Mutations in an antibody Fv against a DUF3024 domain-containing protein

The target was a DUF3024 domain-containing protein from Paenibacillaceae: MSYFVLDQFTKKEVRSLPLDAFTKRRIEKIMEAYIESKVPENIRIQIRMNYKIRGNNVTLIEERPAFRSDHWVQHDIAQFRLEDTKWKVYWRDSKNKWHFVDDIIPSDDFEKQLEIVDNDNRGLFWG

The starting Fv, numbered sequentially along each chain, was: VH: QITLKESGPTLVKPTQTLTLTCTFSGFSLNLYGARASWIRQPPGKALEWLASINYFDKKRYNPSLKSRLTVTKDTSKNQVVLTMTNMDPVDTATYYCARMFRGYLDYWGQGTLVTVSS VL: DIQMTQSPSSLSTSVGDRVTITCRASQDIFKNLAWYQQKPGKAPKLLIYDASKLQSGVASRFSGSGSGTDFTFTISSLQPEDVATYFCQQNRNFPFTFGQGTKLEIK

Folding the sequences together gives this model.
Amino acid sequence: MSYFVLDQFTKKEVRSLPLDAFTKRRIEKIMEAYIESKVPENIRIQIRMNYKIRGNNVTLIEERPAFRSDHWVQHDIAQFRLEDTKWKVYWRDSKNKWHFVDDIIPSDDFEKQLEIVDNDNRGLFWG
Amino acid sequence: QITLKESGPTLVKPTQTLTLTCTFSGFSLNLYGARASWIRQPPGKALEWLASINYFDKKRYNPSLKSRLTVTKDTSKNQVVLTMTNMDPVDTATYYCARMFRGYLDYWGQGTLVTVSS
Amino acid sequence: DIQMTQSPSSLSTSVGDRVTITCRASQDIFKNLAWYQQKPGKAPKLLIYDASKLQSGVASRFSGSGSGTDFTFTISSLQPEDVATYFCQQNRNFPFTFGQGTKLEIK
């Protein structure tokens, strides 16, 4: 195997590749379990949680009922980006710009990163 | 202009339950990212964080006092309520409410001194 | 719980002097530290967040530095209105904890 072929294949391009099927399925199971536990049945009329996977990015989403409407408004809470086999955590500011959270160490353990976001010791994600 | 105001009794007898209300003005507790906290300061002593509640109704309590504390909010009145059971003279302190932003307390009420004595 | 230890517990110095207060955390808190000013009979006021960032409306003579476990708060030129008690606070983990305070006085 020759690594000299990698001149056309940057780390940016690797970072943008879709998750493999096994990893994607594992992430889906983790997120489904998390969402179920996070929003007990008795509050689901007020708050919903959802997620989306796009490429190697997993986005945690909160939904609330819109005023004067039966539609739900989405708010992106956190984004997990797989980079160099490690999950980096991002938060979204009030101007809809994503920022890397530099005091959350990148880790290959997705569940660990999700737990850090859930605990939210700084009030960055959930307030 | 964001302001916070604590209200409730200033004198409580030992074993009684303290109930304090914090009213927010100029900031909605229903906004994304909103979090309120209760902090106390015994006379001449360090600040002690008691409890917090966020816009999503997630509650956090100081573990040393968790069995005695309850925090709730009423977003229609833009208020946060702290309840502390089984008050003792050592709980005499100024009680503050504050807005929490990223874990920092950027707006504080003026505080209310609660004295616990027989 | 993360313990926050301030030094000194009190100090007395002259108008125009440089003031330095330190805060040590019992474990790594990265830059998750704030400094507060509390004047007698008043609520604390946030001065510095994220170890070194100046809160809006705070005078530029106040500054902070450090990361990990050792942090420094500095007043570059002490003013009469700076007489207060200063507290550090970590927001790395719940429960959030405060230093015991440093009482600053004018000679």

All structures and mutational effects described here were computed predictions rather than measurements.

The first mutant combined heavy-chain Y55H with light-chain D50N, and the predicted result was poorer binding. Y55 had hydrogen-bonded to target E62 and lain against E62, R64 and W126, while light-chain D50 had formed a salt bridge with target R122. Histidine has less reach and asparagine no charge, so either could have been responsible, but the mutant could not be placed reliably on the target.

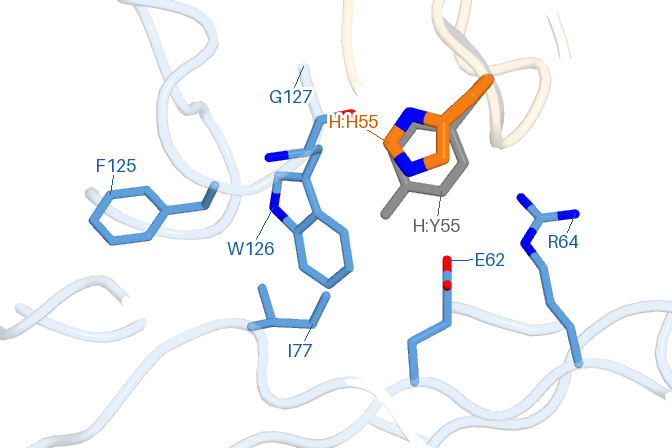
Heavy-chain Y55H is overlaid on the parent pose near target E62, R64 and W126, with the old side chain gray, the new one orange and target residues blue. Dashes in these pictures mark polar contacts in a single prediction; a bond that most other predictions lack is treated as absent in the text.

When heavy-chain R102D and light-chain N93L were made, the Fv was expected to bind worse. The arginine had rested against target L124, and the asparagine had hydrogen-bonded to target N121. Charge reversal and the loss of a polar group were both plausible causes, with no dependable structure to distinguish them.

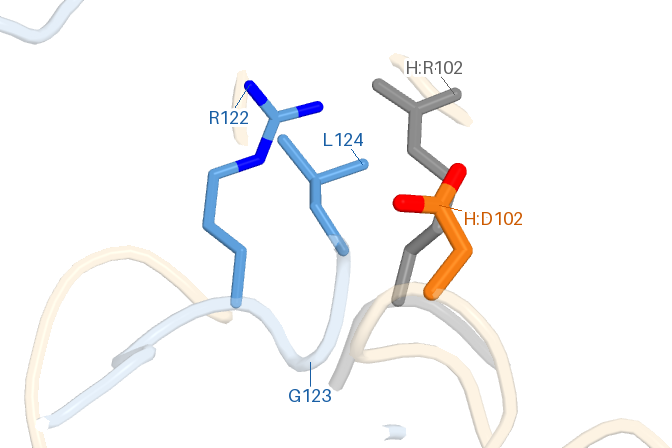
Heavy-chain R102D is shown with target R122, G123 and L124.

With heavy-chain G103M in place, predicted binding was weaker than for the parent sequence. The glycine had shared a backbone-to-backbone hydrogen bond with target R122. Such a close approach may leave no room for methionine, although the mutant's pose was uncertain.

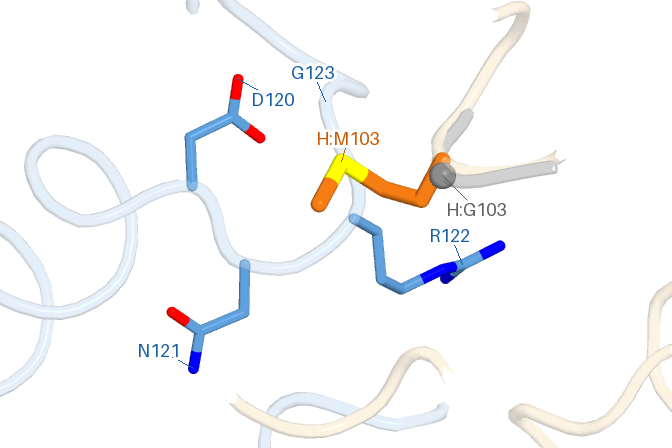
Heavy-chain G103M is overlaid on the parent pose beside target D120 to G123.

For heavy-chain Y55L with light-chain F30I, the prediction was poorer binding, and no trustworthy complex emerged. Leucine could not reproduce the tyrosine's hydrogen bond to target E62, and isoleucine replaced a ring that had lain against target D103. The two effects were not separated.

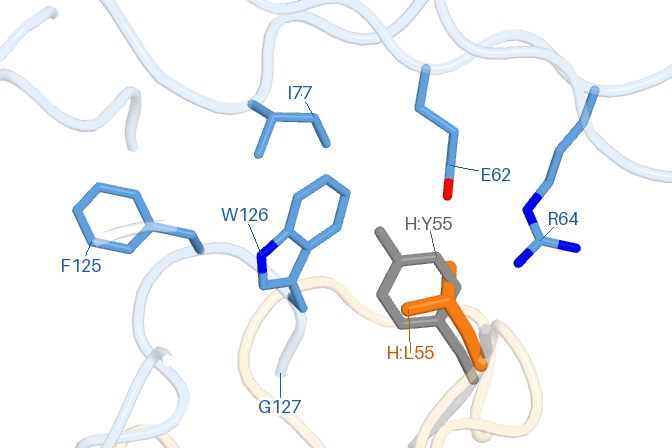
Heavy-chain Y55L is overlaid on the parent pose near target E62, R64 and W126.

Given heavy-chain R35Y, the Fv was predicted to bind worse. R35 had lain against G127, the target's last residue, and hydrogen-bonded to its backbone. The mutant's contacts were unresolved, but a rigid, neutral ring probably suited this carboxyl end less well than a flexible cation.

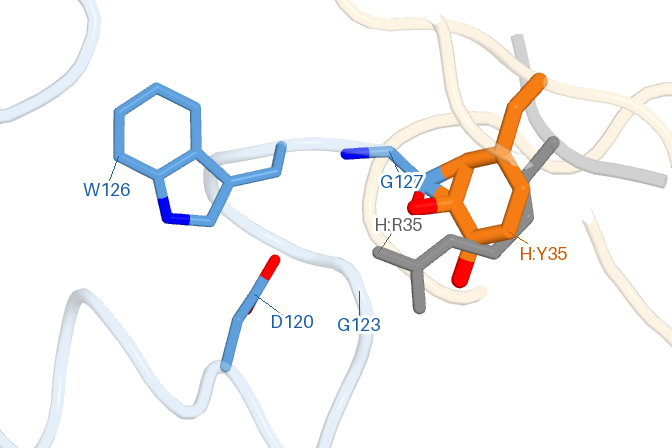
Heavy-chain R35Y is shown with target D120, W126 and G127.

With heavy-chain R35Q, the modelled Fv engaged the target less well than the parent sequence did, again without a reliable pose. Since glutamine is flexible and can donate hydrogen bonds, the two substitutions together suggested that arginine's charge or reach mattered near target G127.

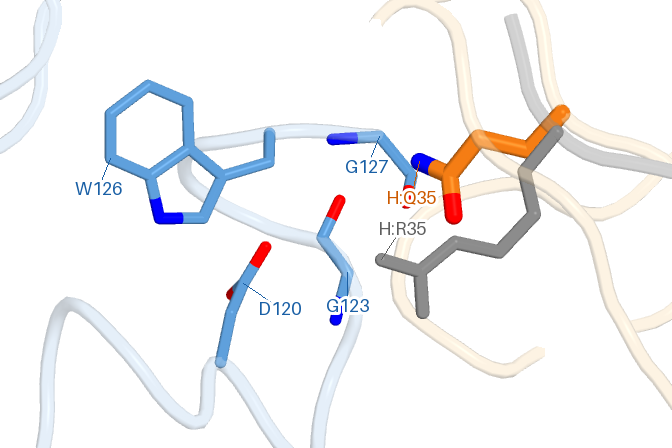
Heavy-chain R35Q is overlaid on the parent pose near target D120, W126 and G127.

The computed outcome of heavy-chain F56E was poorer binding. The phenylalanine had packed against target K38 and I47. No clear arrangement was obtained for the mutant, but a carboxylate, which is costly to remove from water, was probably a poor substitute for nonpolar packing, even near a lysine.

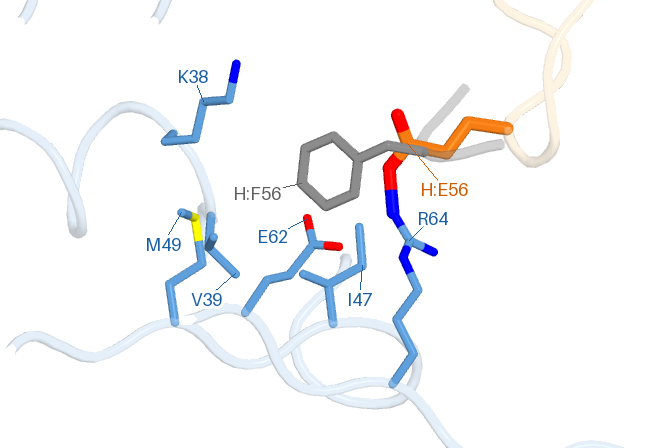
Heavy-chain F56E is shown with target K38, V39, I47 and M49.

When heavy-chain A34V and light-chain N32Y were made, the Fv was predicted to bind far better. Light-chain N32 had hydrogen-bonded to target D103 and leaned on R122. The tyrosine packed against both and hydrogen-bonded to target D102 and R122, its ring supplying surface and its hydroxyl longer reach. Heavy-chain residue 34 only grazed target G127 before and after. The contacts pointed to the tyrosine, but neither mutation was tested alone, and both entered the parent sequence.

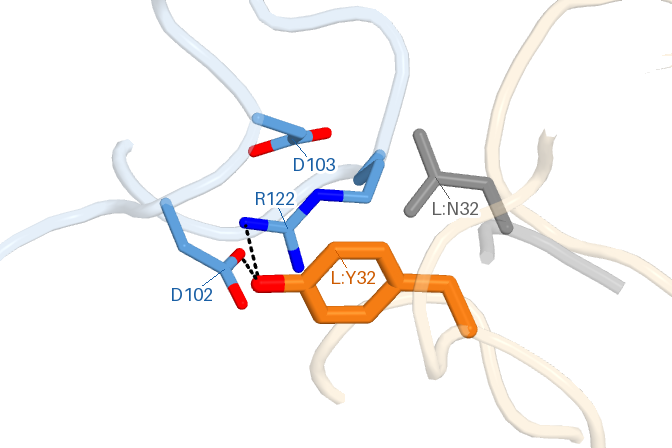
Light-chain N32Y is shown with target D102, D103 and R122.

With heavy-chain L31D added, predicted binding surpassed that of the new parent sequence, and the mutation was retained. Both leucine and aspartate made only marginal contact with target R64, so direct contacts did not explain the gain. Longer-range attraction to that arginine was one possibility.

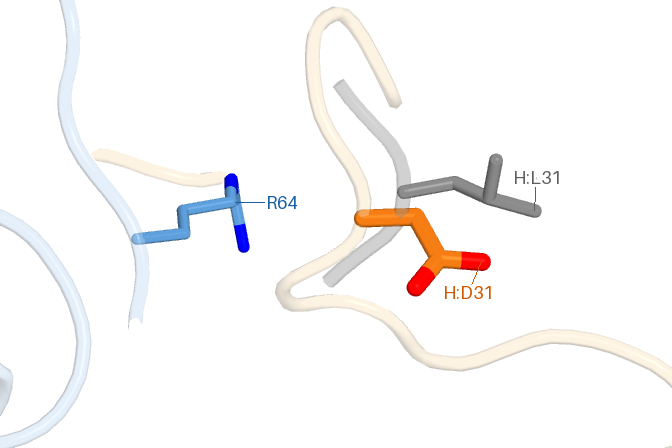
Heavy-chain L31D is shown with target R64.

For heavy-chain Y55R, the prediction was improved binding, and this mutation too was carried forward. Arginine preserved the parent's packing against target I47 and W126, replaced the hydrogen bond to E62 with a salt bridge, and bonded to the backbones of F125 and W126. These gains apparently outweighed the like charge of nearby target R64. A long hydrogen-bond donor seemed to suit the site, consistent with the earlier histidine and leucine mutants. Neighbouring contacts also shifted: heavy-chain Y32 gained packing on target E62 and R64 but lost its bond to F125, and heavy-chain F56 exchanged target I43 for M49.

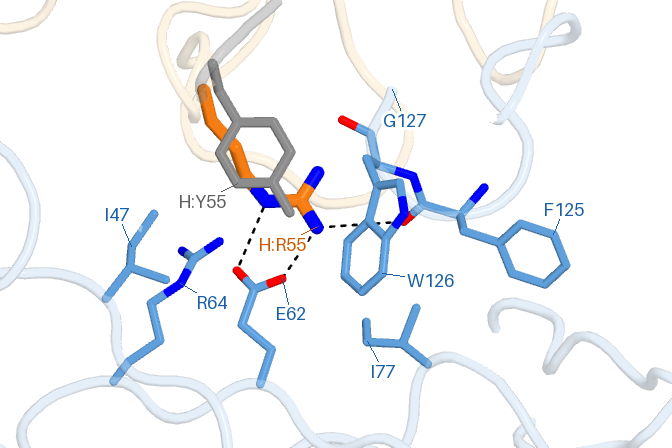
Heavy-chain Y55R is shown with target I47, E62, R64, F125 and W126.

Given heavy-chain R102S and light-chain Y32D, the Fv was expected to bind far worse. R102 had packed against target W91 and L124 and bonded to the L124 backbone, whereas serine merely brushed target G123. The aspartate formed a salt bridge with target R122 but lost the tyrosine's contacts with target D102 and D103. Heavy-chain R55 also lost its bond to target F125 and its packing on W126. One new charge pair evidently could not offset shortening two large side chains.

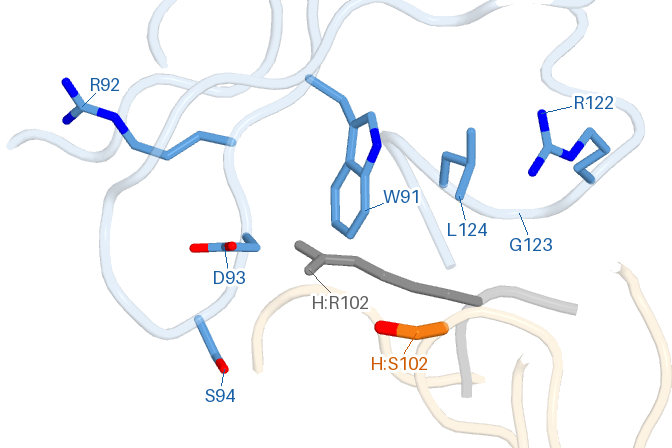
Heavy-chain R102S is shown with target W91, G123 and L124.

With heavy-chain Y32I in place, predicted binding was about equal to that of the parent sequence, which was kept. Isoleucine still packed against target H75 and I77 but no longer against E62 and R64, suggesting that the latter contacts, and the ring itself, were dispensable.

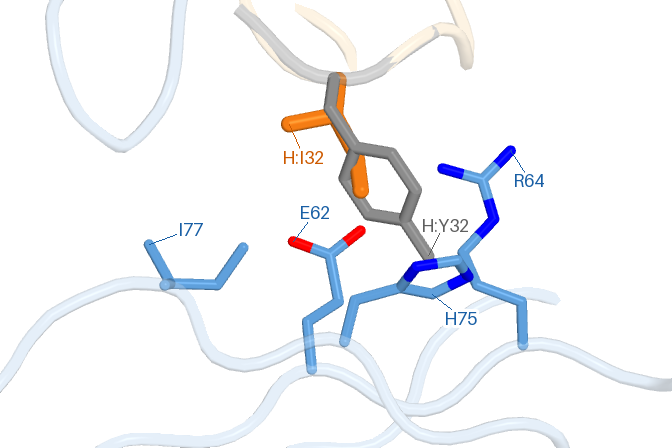
Heavy-chain Y32I is shown with target E62, R64, H75 and I77.

The computed result of heavy-chain Y32S/G33T was poorer binding. Serine made no persistent target contact, and threonine only skimmed target G123, L124, F125 and G127, much as glycine had skimmed G123 and G127. Heavy-chain R55 gained packing on target E62. Lost contact with target H75 and I77 was a likely cause, though replacing the glycine may also have constrained the loop.

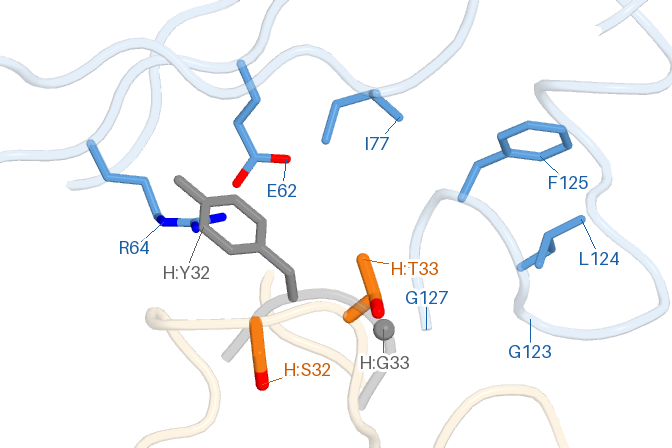
Heavy-chain Y32S/G33T is shown with target E62, R64, I77, F125 and G127.

When heavy-chain V34Y/R102G was made, the Fv was predicted to bind worse. Residue 34 stayed at the fringe of the interface, while glycine gave up the arginine's hold on target W91 and L124, and heavy-chain R55 lost its bond to target F125. All three mutants lacking R102 had thus fared worse, although each carried a second mutation.

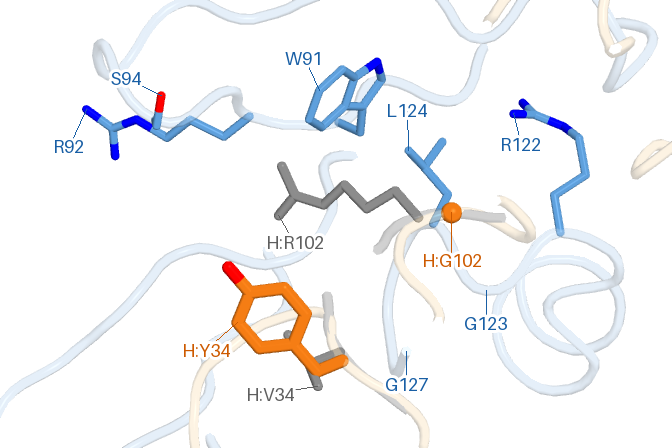
Heavy-chain V34Y/R102G is shown with target W91, R122, L124 and G127.

With heavy-chain Y32T and light-chain N91S, the modelled Fv engaged the target less well than the parent sequence did. Threonine hydrogen-bonded to target R64 but lost the tyrosine's packing, including that on H75 and I77. Light-chain residue 91 scarcely reached target R122 in either form. Heavy-chain R60 gained a bond to the backbone of target D120, while heavy-chain G103 lost its bond to target R122. Either loss could have contributed.

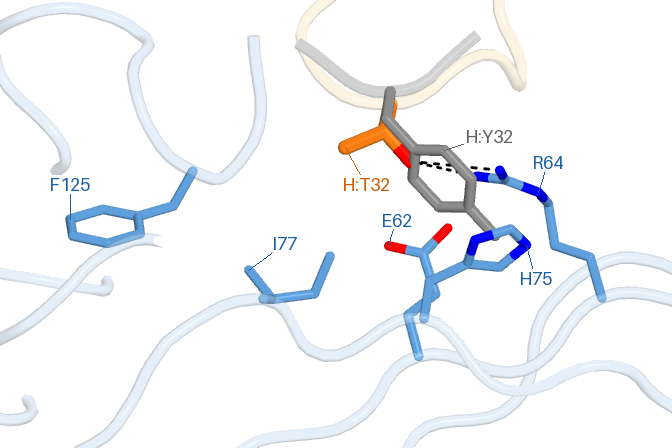
Heavy-chain Y32T is shown with target E62, R64, H75 and I77.

The best design overall carried heavy-chain L31D/A34V/Y55R and light-chain N32Y. It was predicted to bind far better than the starting Fv, through a confidently modelled interface, and its sequence was: VH: QITLKESGPTLVKPTQTLTLTCTFSGFSLNDYGVRASWIRQPPGKALEWLASINRFDKKRYNPSLKSRLTVTKDTSKNQVVLTMTNMDPVDTATYYCARMFRGYLDYWGQGTLVTVSS VL: DIQMTQSPSSLSTSVGDRVTITCRASQDIFKYLAWYQQKPGKAPKLLIYDASKLQSGVASRFSGSGSGTDFTFTISSLQPEDVATYFCQQNRNFPFTFGQGTKLEIK

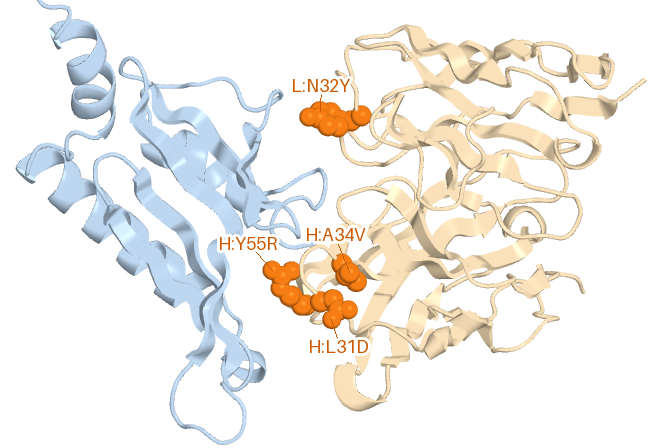
The whole final complex is shown with the target pale blue, the Fv pale orange and side chains that differ from the start as orange spheres.

Taken together, the predictions favoured a binder that gripped the target's C-terminal segment, largely through its backbone. Heavy-chain arginines served this role at position 35 against target G127, at 55 against F125, W126 and the acidic E62, and probably at 102 against L124 and W91. Glycine at heavy-chain 103 appeared to allow a close approach to target R122. Heavy-chain N54 and R60 added bonds to the same segment but were never varied.

Around this core, the predictions favoured phenylalanine at heavy-chain 56 for the patch around target I47, a sizeable hydrophobic residue such as tyrosine or isoleucine at heavy-chain 32 for target H75 and I77, and aspartate over leucine at heavy-chain 31. Light-chain Y32, introduced alongside heavy-chain V34, spanned target D102, D103 and R122, with light-chain F30 and R92 also meeting D103. The changes to avoid, several of them tested only in pairs, were replacing the anchoring arginines, adding bulk at heavy-chain 103, placing an acid at heavy-chain 56, and putting a small polar residue at position 32 of either chain.